The target is Cgi121 from Methanonatronarchaeum, a subunit of the tRNA-modifying KEOPS complex; the sequence here may cover a single domain of it. Its binding site spans several helices, a short strand and the neighbouring loops, mixing hydrophobic patches with amide and charged side chains. The binder is an antibody Fv. All structures and binding outcomes described here come from computation, not measurement.

Target sequence: MNDDAVKKIENSNEVVFKAGVVDIEDINLFLEVLDRHSGDGVVQAVDAGIVAGEEHLRHATLKAINSWKTNPISQSLGMEILLYIVGERQINKALEKAGVAEGSQEIVLVGIGEVGWSSLIEEIGLELDSSLINYNEDKLNKICKTFGIPDRELEAVGKMKTPYLVLERVTLLDTKK

Starting design: VH: QVQLQESGPGLVKPSETLSLTCTVSGSSSILADWHWVRQPPGKGLEGLGVINFLGDTYYNSALMSRVTISKDNSKSQVSLKMSSLTAADTAVYYCARVGLTGGMLVWGQGTTVTVSS VL: DIQMTQSPSSLSASLGDRVTISCSASQGIDGELNWYQQKPDGTVKLLIYYTYHLQSGVPSRFSGSGSGTDYTLTISSLQPEDIATYYCQQSYSMLVTFGGGTKLEIK

Predicted starting complex, target first:
């Protein structure tokens, strides 16, 4: 049973996203709840404010799976996912840029494998809102700060193409190992 | 929710091979790294090695010729074998699991191993 | 293997004192430094992960700091339940290693 689950993750191209609003009283207890509902898979939470669309998350997660199988940066697949989402080699910087905080939080849950989504969503009280995955101009300033996108680069490509600049940063993490 | 329990012989003779098992129970992802750590009487914690979910192992360089860590995902077990025991191997042996963001979050209670004639 | 040097090896302090424990790595570890508390009964708990992140249930009097090779655990006001041995541990390499420990006692 467990060996089949491990092989499924190794060969999986299926990534699931659940986005919404949650109230987090204690970050570590929240992360333990995510772990408890992961089943034979993995769940990671990221600040929705730095998410530049579904392709951003999908691309980053697939790269994290490949990195984890070959040459991981971190000691868990959940952390590897976060590192690639933010394009950051240093774990503390990734946690600061993209990790969840206490209080009312807009988040995206990224999962792979057989995750107990319904029970997880119910236990944490996630108020679902899939629009939080989308890029919009309200996120522009935070994304540019997070991914180190200077005004000159934005002017060259246009603000509507900000998600492409994010994908570039995610892709470049492999060169910084 | 996740609980770890070490089991194995309490008393072992010199030159023999130690075999310990860490049994994992509770709801949790099996996709974490697992460590074996020991503590000789009156001394500090010493990492013995780690096994990841892919079966890759990394061992303490001073002990690597004598230590083997393995896992059996179907039984939710992680095992430690250590050959050529001496009295210096007398210690409490712990297994530990890395948390979602890092650090050895879940520890077993430890099992005492005495190496004596 | 990355060697971790912890000082002092033992420390005696009065209730209410500010306590500082130092940990030095043989190379830069980019803040991947954890702290553990081992109670006299042998129970080991994670206190702090990645330099300064407090684990759940850890009192706010505990804090961590540092960068590069040099790291510090601080207890701002020593309490009786803080009698324990404290270990630093790096997770920068796949093979983690621990400091030698600091045994904390009340005067």
């Amino acid at each position: 049973m467990n060996d089949d689950a491990v092989k499924k993750i190794e060969n999986s191209n299926e990534v699931v996203f659940k986005a919404g609003v949650v109230d987090i009283e204690d970050i570590n207890l929240f992360l333990e709840v995510l772990d408890r509902h992961s089943g034979d898979g993995v769940v990671q939470a990221v600040d929705a404010g730095i998410v530049a669309g579904e392709e951003h998350l999908r691309h980053a997660t697939l790269k994290a799976i490949n990195s984890w199988k070959t040459n991981p940066i971190s000691q868990s697949l959940g952390m590897e996912i976060l590192l690639y989402i933010v394009g950051e080699r240093q774990i503390n910087k990734a946690l600061e840029k993209a990790g969840v905080a206490e209080g009312s939080q807009e988040i995206v849950l990224v999962g792979i494998g057989e995750v107990g989504w319904s029970s997880l969503i119910e236990e944490i009280g996630l108020e679902l809102d899939s629009s939080l995955i989308n890029y919009n101009e309200d996120k522009l300033n935070k994304i540019c700060k997070t991914f180190g996108i200077p005004d000159r680069e934005l002017e060259a490509v246009g603000k509507m193409k900000t998600p492409y600049l994010v994908l570039e940063r995610v892709t470049l993490l492999d060169t910084k190992k | 929710q996740v609980q770890l329990q070490e089991s194995g012989p309490g008393l072992v003779k010199p030159s023999e091979t130690l075999s310990l098992t860490c049994t994992v129970s509770g709801s949790s992802s099996i996709l974490a790294d697992w460590h074996w750590v020991r503590q000789p009487p009156g001394k500090g914690l010493e990492g013995l090695g780690v096994i990841n979910f892919l079966g890759d192992t990394y061992y303490n360089s001073a002990l690597m010729s004598r230590v083997t860590i393995s896992k059996d995902n179907s039984k939710s077990q992680v095992s430690l074998k250590m050959s050529s025991l001496t009295a210096a191997d007398t210690a409490v042996y712990y297994c530990a699991r890395v948390g979602l963001t890092g650090g050895m979050l879940v520890w077993g209670q430890g099992t005492t191993v005495t190496v004596s004639s | 293997d990355i060697q971790m040097t912890q000082s002092p090896s033992s420390l005696s302090a009065s209730l209410g004192d500010r306590v500082t424990i130092s940990c030095s790595a043989s190379q830069g570890i980019d803040g991947e430094l954890n702290w553990y508390q081992q109670k006299p009964d042998g129970t080991v708990k994670l206190l702090i992960y990645y330099t300064y992140h407090l684990q759940s249930g850890v009192p706010s009097r505990f804090s961590g700091s540092g960068s590069g090779t040099d790291y510090t655990l601080t207890i701002s006001s020593l309490q009786p339940e803080d009698i324990a041995t404290y270990y630093c541990q790096q997770s920068y390499s796949m093979l983690v290693t621990f400091g030698g420990g600091t045994k904390l006692e009340i005067k």

Numbering is sequential along each chain. Binder residues are marked VH or VL, and unmarked residues belong to the target. Each mutant is compared with the parent sequence, meaning the best design up to that point.

## Mutant 1: VL position 50

It seems that VL Tyr50→Leu, when placed in the parent sequence, is of little consequence for predicted binding. The tyrosine, in CDR-L2, rests against Ile91 and Leu95 and hydrogen-bonds to Asn92 through its backbone. Leucine keeps the Ile91 contact and the backbone bond but no longer reaches Leu95. VL His53 also loses Leu95, while VH Leu54 gains Trp68. A smaller hydrophobic side chain apparently serves about as well here. The parent sequence stays as it is.

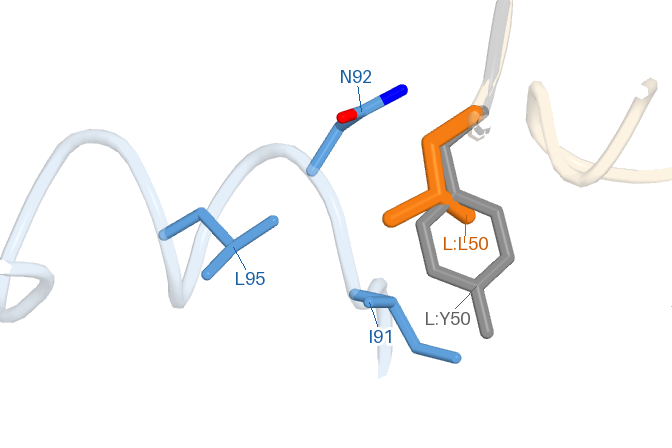
VL Tyr50→Leu beside Ile91, Asn92 and Leu95, with the old side chain in gray, the new one in orange and target residues in blue. Each close-up shows one of several predicted models, with close polar atoms joined by dashes; the text goes by what most predictions agree on, which may be fewer bonds.

## Mutant 2: VL position 52

With VL Tyr52→Lys, the binder is expected to bind much less tightly. This CDR-L2 tyrosine lies against Asn92 and hydrogen-bonds to Glu96. Lysine could in principle form a salt bridge with that glutamate, yet it makes no lasting contact with the target. Across the interface, VH Leu31, VH Phe53 and VH Leu54 lose Val42, Val6 and Glu10 respectively, although VH Leu54 gains Trp68. The rigid ring probably supplies packing and positioning that a flexible charged chain cannot. The tyrosine is kept.

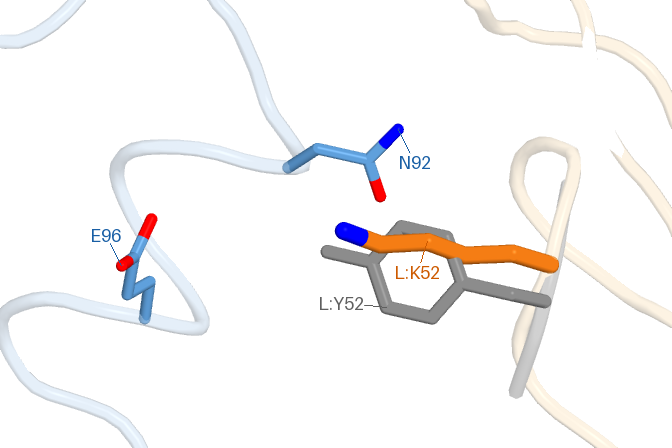
VL Tyr52→Lys with target residues Asn92 and Glu96.

## Mutant 3: VH positions 27 and 28

By the model's reckoning, the VH Ser27→Asn + VH Ser28→Asp mutant is a weaker binder than the parent sequence. Both positions are in CDR-H1. VH residue 27 only grazes Arg36, whether serine or asparagine. VH Ser28 hydrogen-bonds to Asp35, whereas the aspartate gives up that bond and merely brushes Gly39. Repulsion between neighbouring carboxylates is a plausible cause, but the two edits are not tested separately. Neither is carried forward.

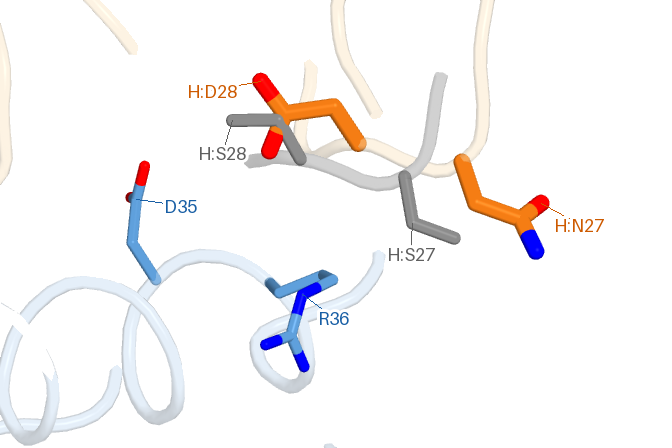
VH Ser27→Asn + VH Ser28→Asp with target residues Asp35 and Arg36.

## Mutant 4: VL positions 31 and 94

Placed in the parent sequence, VL Gly31→Tyr + VL Met94→His seems highly unfavorable to predicted binding. In the parent sequence, the CDR-L1 glycine makes glancing contact with Asn92 and the CDR-L3 methionine leans on Gln75. The mutant cannot be placed on the target with confidence, so its contacts are unknown. Either new ring might crowd the interface, and replacing glycine might also strain its loop. Both edits are dropped.

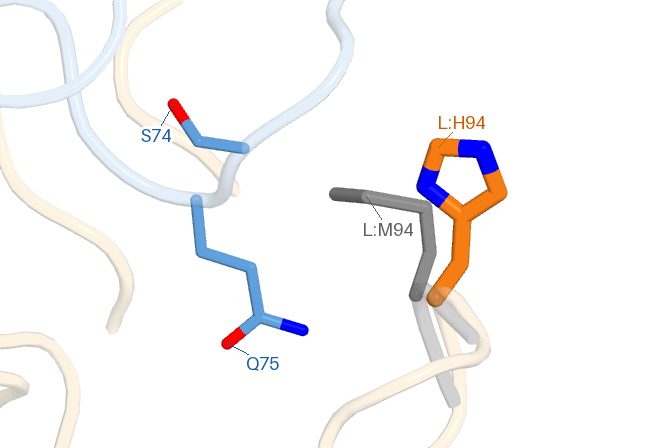
VL Met94→His, laid onto the pose of the parent sequence, with target residues Ser74 and Gln75.

## Mutant 5: VH positions 33 and 100

With VH Asp33→Glu + VH Leu100→Arg, the binder is expected to bind far less tightly. In CDR-H1, glutamate keeps the aspartate's contact with Gln75 and adds Trp68. In CDR-H3, the leucine sits against Leu31 and hydrogen-bonds to Ser76 through its backbone. Arginine loses that bond but touches Leu31, Leu34 and Asp35, forms a salt bridge with Asp35, and hydrogen-bonds to Ser38 and the Val43 backbone.

Elsewhere, VL Tyr49 and VL Gln55 stop packing against Asn28 and VH Leu54 loses Glu10, while VL Ser56 gains Asn28 and VL Met94 gains Pro72. The cost may lie in this rearrangement or in burying charge among hydrophobic residues, and it cannot be assigned to either edit. A longer list of contacts need not mean better predicted binding. The parent sequence stands.

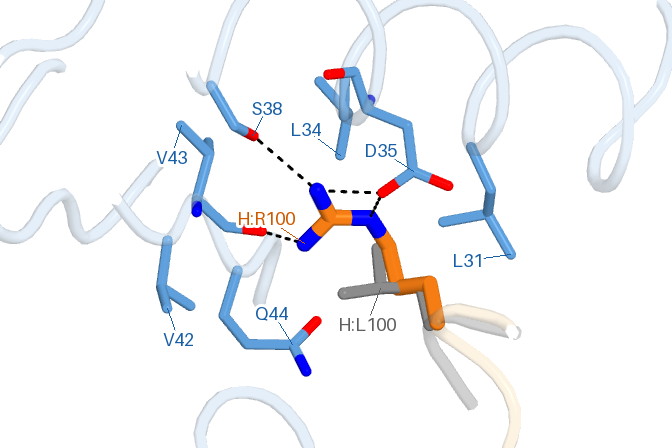
VH Leu100→Arg among target residues Leu31, Leu34, Asp35, Ser38, Val42, Val43 and Gln44.

## Mutant 6: VL position 30

The model rates the VL Asp30→Tyr mutant a weaker binder than the parent sequence. Both side chains at this CDR-L1 position only skim Gln90, so the ring finds no useful surface. Farther away, VH Leu100 gains Gly78, VL Ser91 gains Gln75 and VL Met94 gains Pro72, but VH Leu54 loses Glu10 and VL Ser56 loses its hydrogen bond to Asp26. Those losses may matter, as the local contacts do not explain the result. The aspartate is retained.

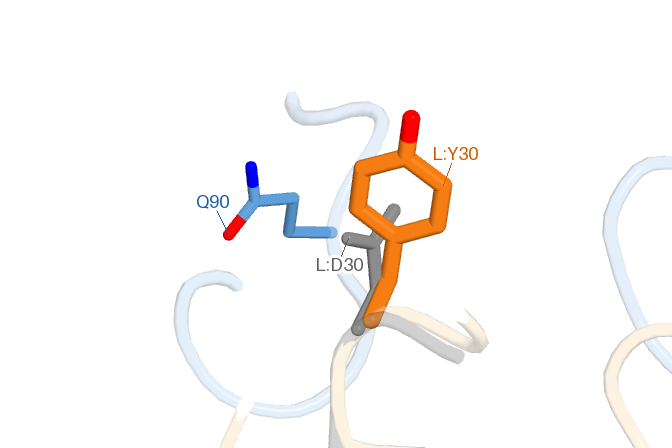
VL Asp30→Tyr next to target residue Gln90.

## Mutant 7: VL position 56

It seems that VL Ser56→Asp, introduced into the parent sequence, is very unfavorable to predicted binding. This CDR-L2 serine hydrogen-bonds to Asp26 and the Leu29 backbone, and also nestles against Leu29. The mutant yields no reliable model of the complex. Aspartate likely fails because it replaces a small hydrogen-bond donor with a negative charge facing Asp26. The serine stays.

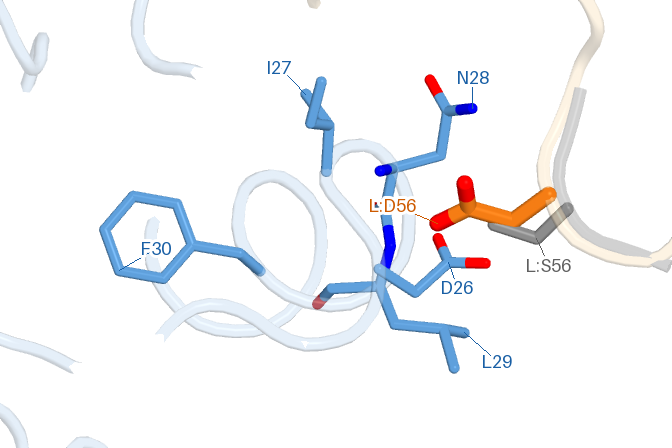
VL Ser56→Asp, laid onto the pose of the parent sequence, with target residues Asp26 through Phe30.

## Mutant 8: VL position 55

With VL Gln55→Leu, binding is expected to be much weaker. The CDR-L2 glutamine lies against Asn28, which is also hydrogen-bonded by VL Tyr49 and the VL Leu54 backbone. With leucine, the binding orientation becomes uncertain. Leucine is branched and its side chain cannot hydrogen-bond, which may suit this polar cluster poorly. The edit is not taken up.

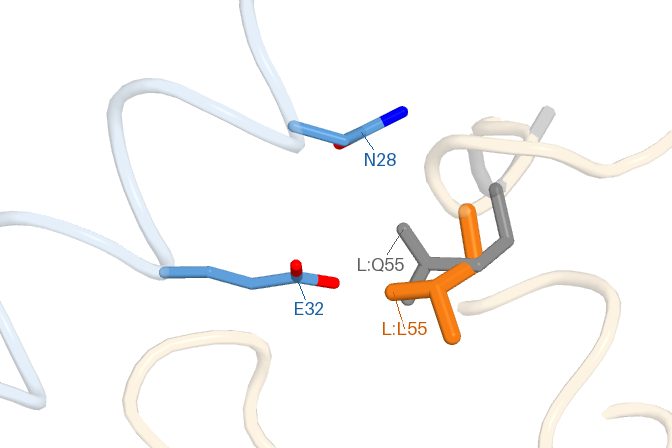
VL Gln55→Leu with target residues Asn28 and Glu32.

## Mutant 9: VL position 94

By the model's reckoning, the VL Met94→Phe mutant is a far weaker binder than the parent sequence. The methionine packs against Gln75, and the phenylalanine version settles into no trustworthy arrangement. Together with the earlier histidine mutant, this suggests that the spot suits a slim, flexible chain better than a ring, although only phenylalanine is tested alone. Methionine remains.

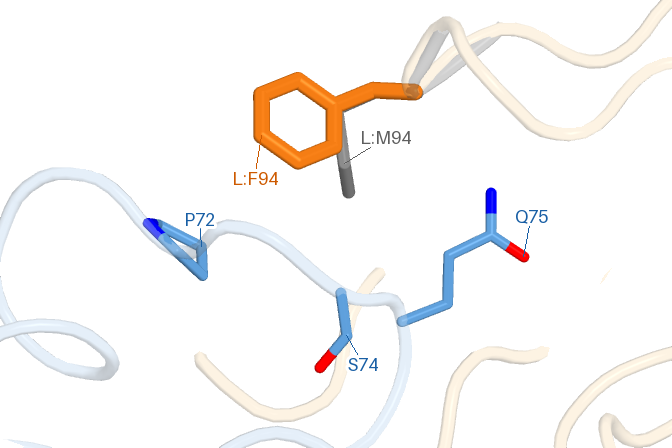
VL Met94→Phe with target residues Pro72, Ser74 and Gln75.

## Mutant 10: VH position 101 and VL position 32

In the parent sequence, VH Thr101→Gln + VL Glu32→Lys appears strongly unfavorable to predicted binding. The CDR-H3 threonine touches Met79 and the CDR-L1 glutamate touches Ile91, while the mutant has no dependable modelled position. Glutamine may be too long for the space by Met79, or lysine may be repelled by nearby Arg89. The pairing leaves the cause open, and both edits are set aside.

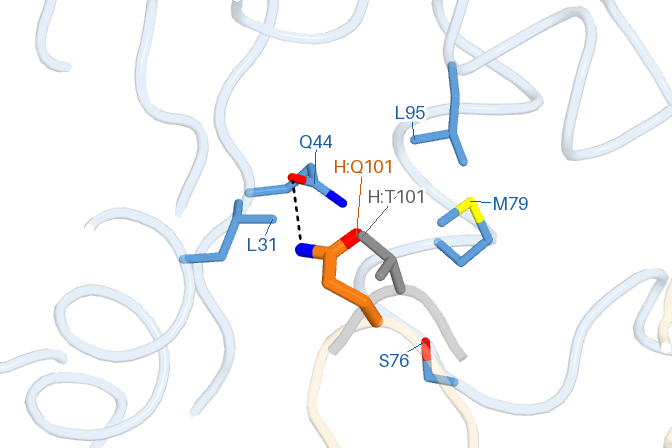
VH Thr101→Gln with target residues Leu31, Gln44, Ser76, Met79 and Leu95.

## Mutant 11: VH position 100 and VL position 91

With VH Leu100→Phe + VL Ser91→Leu, the binder is expected to bind much less tightly. The original leucine engages Leu31 and Ser76, and the CDR-L3 serine has only marginal contact with Gln75. Both edits add bulk, and no convincing complex emerges. Both larger residues tried at VH position 100 thus belong to mutants that fare badly, which hints at limited room, but each comes with a second edit. The parent sequence is unchanged.

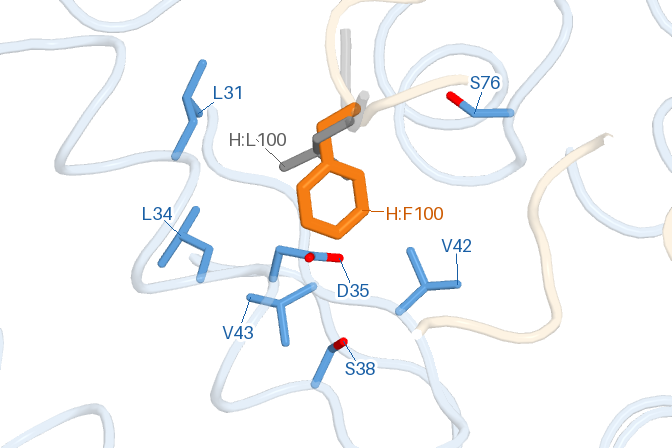
VH Leu100→Phe with target residues Leu31, Leu34, Asp35, Ser38, Val42, Val43 and Ser76.

## Mutant 12: VH positions 33 and 104

The model reckons the VH Asp33→Asn + VH Met104→Leu mutant a stronger binder than the parent sequence. Where aspartate simply rests against Gln75, asparagine hydrogen-bonds to both its side chain and its backbone, and packs against Trp68. VH residue 104, in CDR-H3, has no persistent target contact before or after. In addition, VH Ser27 bonds to the Arg36 backbone, VH Val98 meets Gln75 and VH Leu100 reaches Leu34.

The amide offers a likely explanation, since it removes a charge and adds a hydrogen-bond donor. The earlier glutamate also reaches Trp68 but does neither. Still, the leucine may contribute by shaping CDR-H3, and no mutant separates the two. Both edits enter the parent sequence.

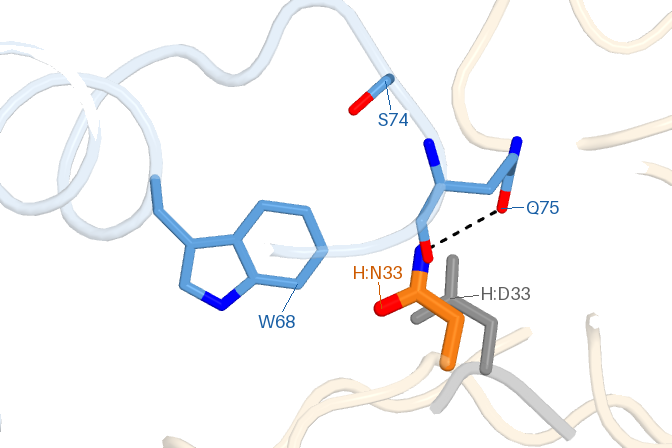
VH Asp33→Asn with target residues Trp68, Ser74 and Gln75.

## Mutant 13: VH position 103

It seems that VH Gly103→Val, when placed in the updated parent sequence, is favorable to predicted binding. Neither residue holds a steady contact with the target, so contacts do not account for the gain. Valine restricts the backbone more than glycine and may steady CDR-H3 in a useful shape. The edit is carried forward.

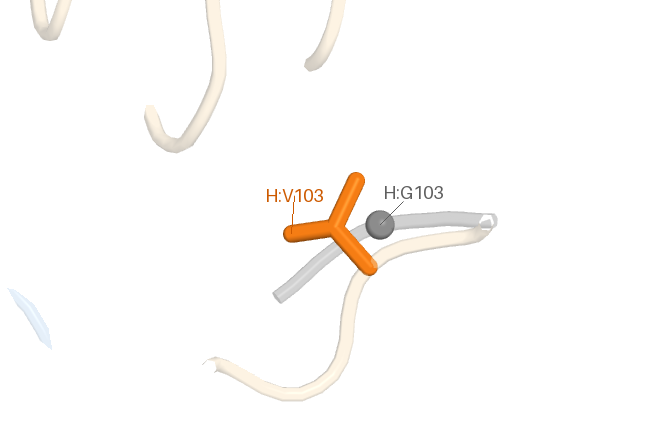
VH Gly103→Val, with no target residue close enough to be drawn.

## Mutant 14: VH positions 28 and 97

With VH Ser28→Gly + VH Arg97→Lys, the binder is expected to bind about as tightly as the parent sequence. By this stage VH Ser28 has no stable target contact, and glycine only brushes Asp35 and Arg36. In CDR-H3, lysine preserves the arginine's salt bridge with Asp35, and VH Ser29 gains a backbone-to-backbone hydrogen bond with that same residue. Either positive side chain appears adequate in this context. Neither edit is adopted.

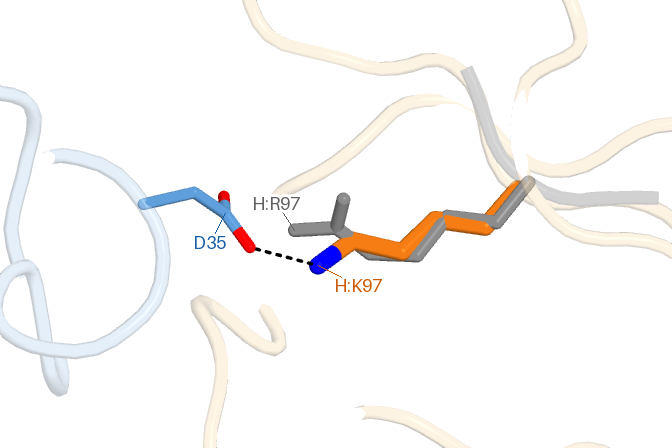
VH Arg97→Lys with target residue Asp35.

## The resulting design

The best design overall is mutant 13, carrying VH Asp33→Asn + VH Gly103→Val + VH Met104→Leu. It is predicted to bind far better than the starting design, and its interface is modelled with confidence.

Final design: VH: QVQLQESGPGLVKPSETLSLTCTVSGSSSILANWHWVRQPPGKGLEGLGVINFLGDTYYNSALMSRVTISKDNSKSQVSLKMSSLTAADTAVYYCARVGLTGVLLVWGQGTTVTVSS VL: DIQMTQSPSSLSASLGDRVTISCSASQGIDGELNWYQQKPDGTVKLLIYYTYHLQSGVPSRFSGSGSGTDYTLTISSLQPEDIATYYCQQSYSMLVTFGGGTKLEIK

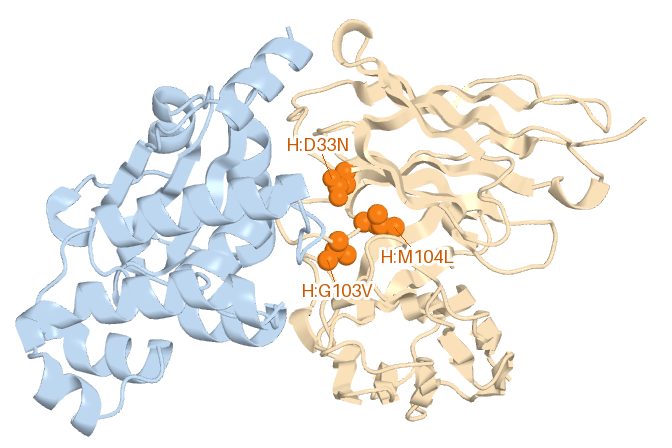
The whole final complex, with the target in pale blue, the binder in pale orange and side chains that differ from the start as orange spheres.

## What the target asks of a binder

Around Trp68 and Gln75, the predictions favor a neutral amide at VH position 33 and a flexible methionine at VL position 94. Gln75 also takes hydrogen bonds from the CDR-L3 backbone. The favored design covers Leu31, Leu34 and Gly78 with VH Leu100 and pairs Asp35 with a positive residue at VH position 97. Valine and leucine at VH positions 103 and 104 seem to help indirectly, though only the valine is tested alone. VH Leu31, VH Phe53 and VH Leu54 supply further hydrophobic packing around Val6, Ile9 and Trp68, but are never varied.

In CDR-L2, the predictions favor VL Tyr52 against Asn92 and Glu96, polar VL Gln55 by Asn28 and Glu32, and small VL Ser56 at Asp26. Either tyrosine or leucine at VL position 50 can cover Ile91.

Single edits argue against lysine at VL position 52, leucine at VL position 55, aspartate at VL position 56, and aromatic rings at VL positions 30 and 94. With less certainty, paired edits argue against an acid facing Asp35, larger residues at VH positions 100 and 101, added bulk at VL positions 31 and 91, and a positive charge at VL position 32, where glutamate forms a salt bridge with Arg89 in the final model.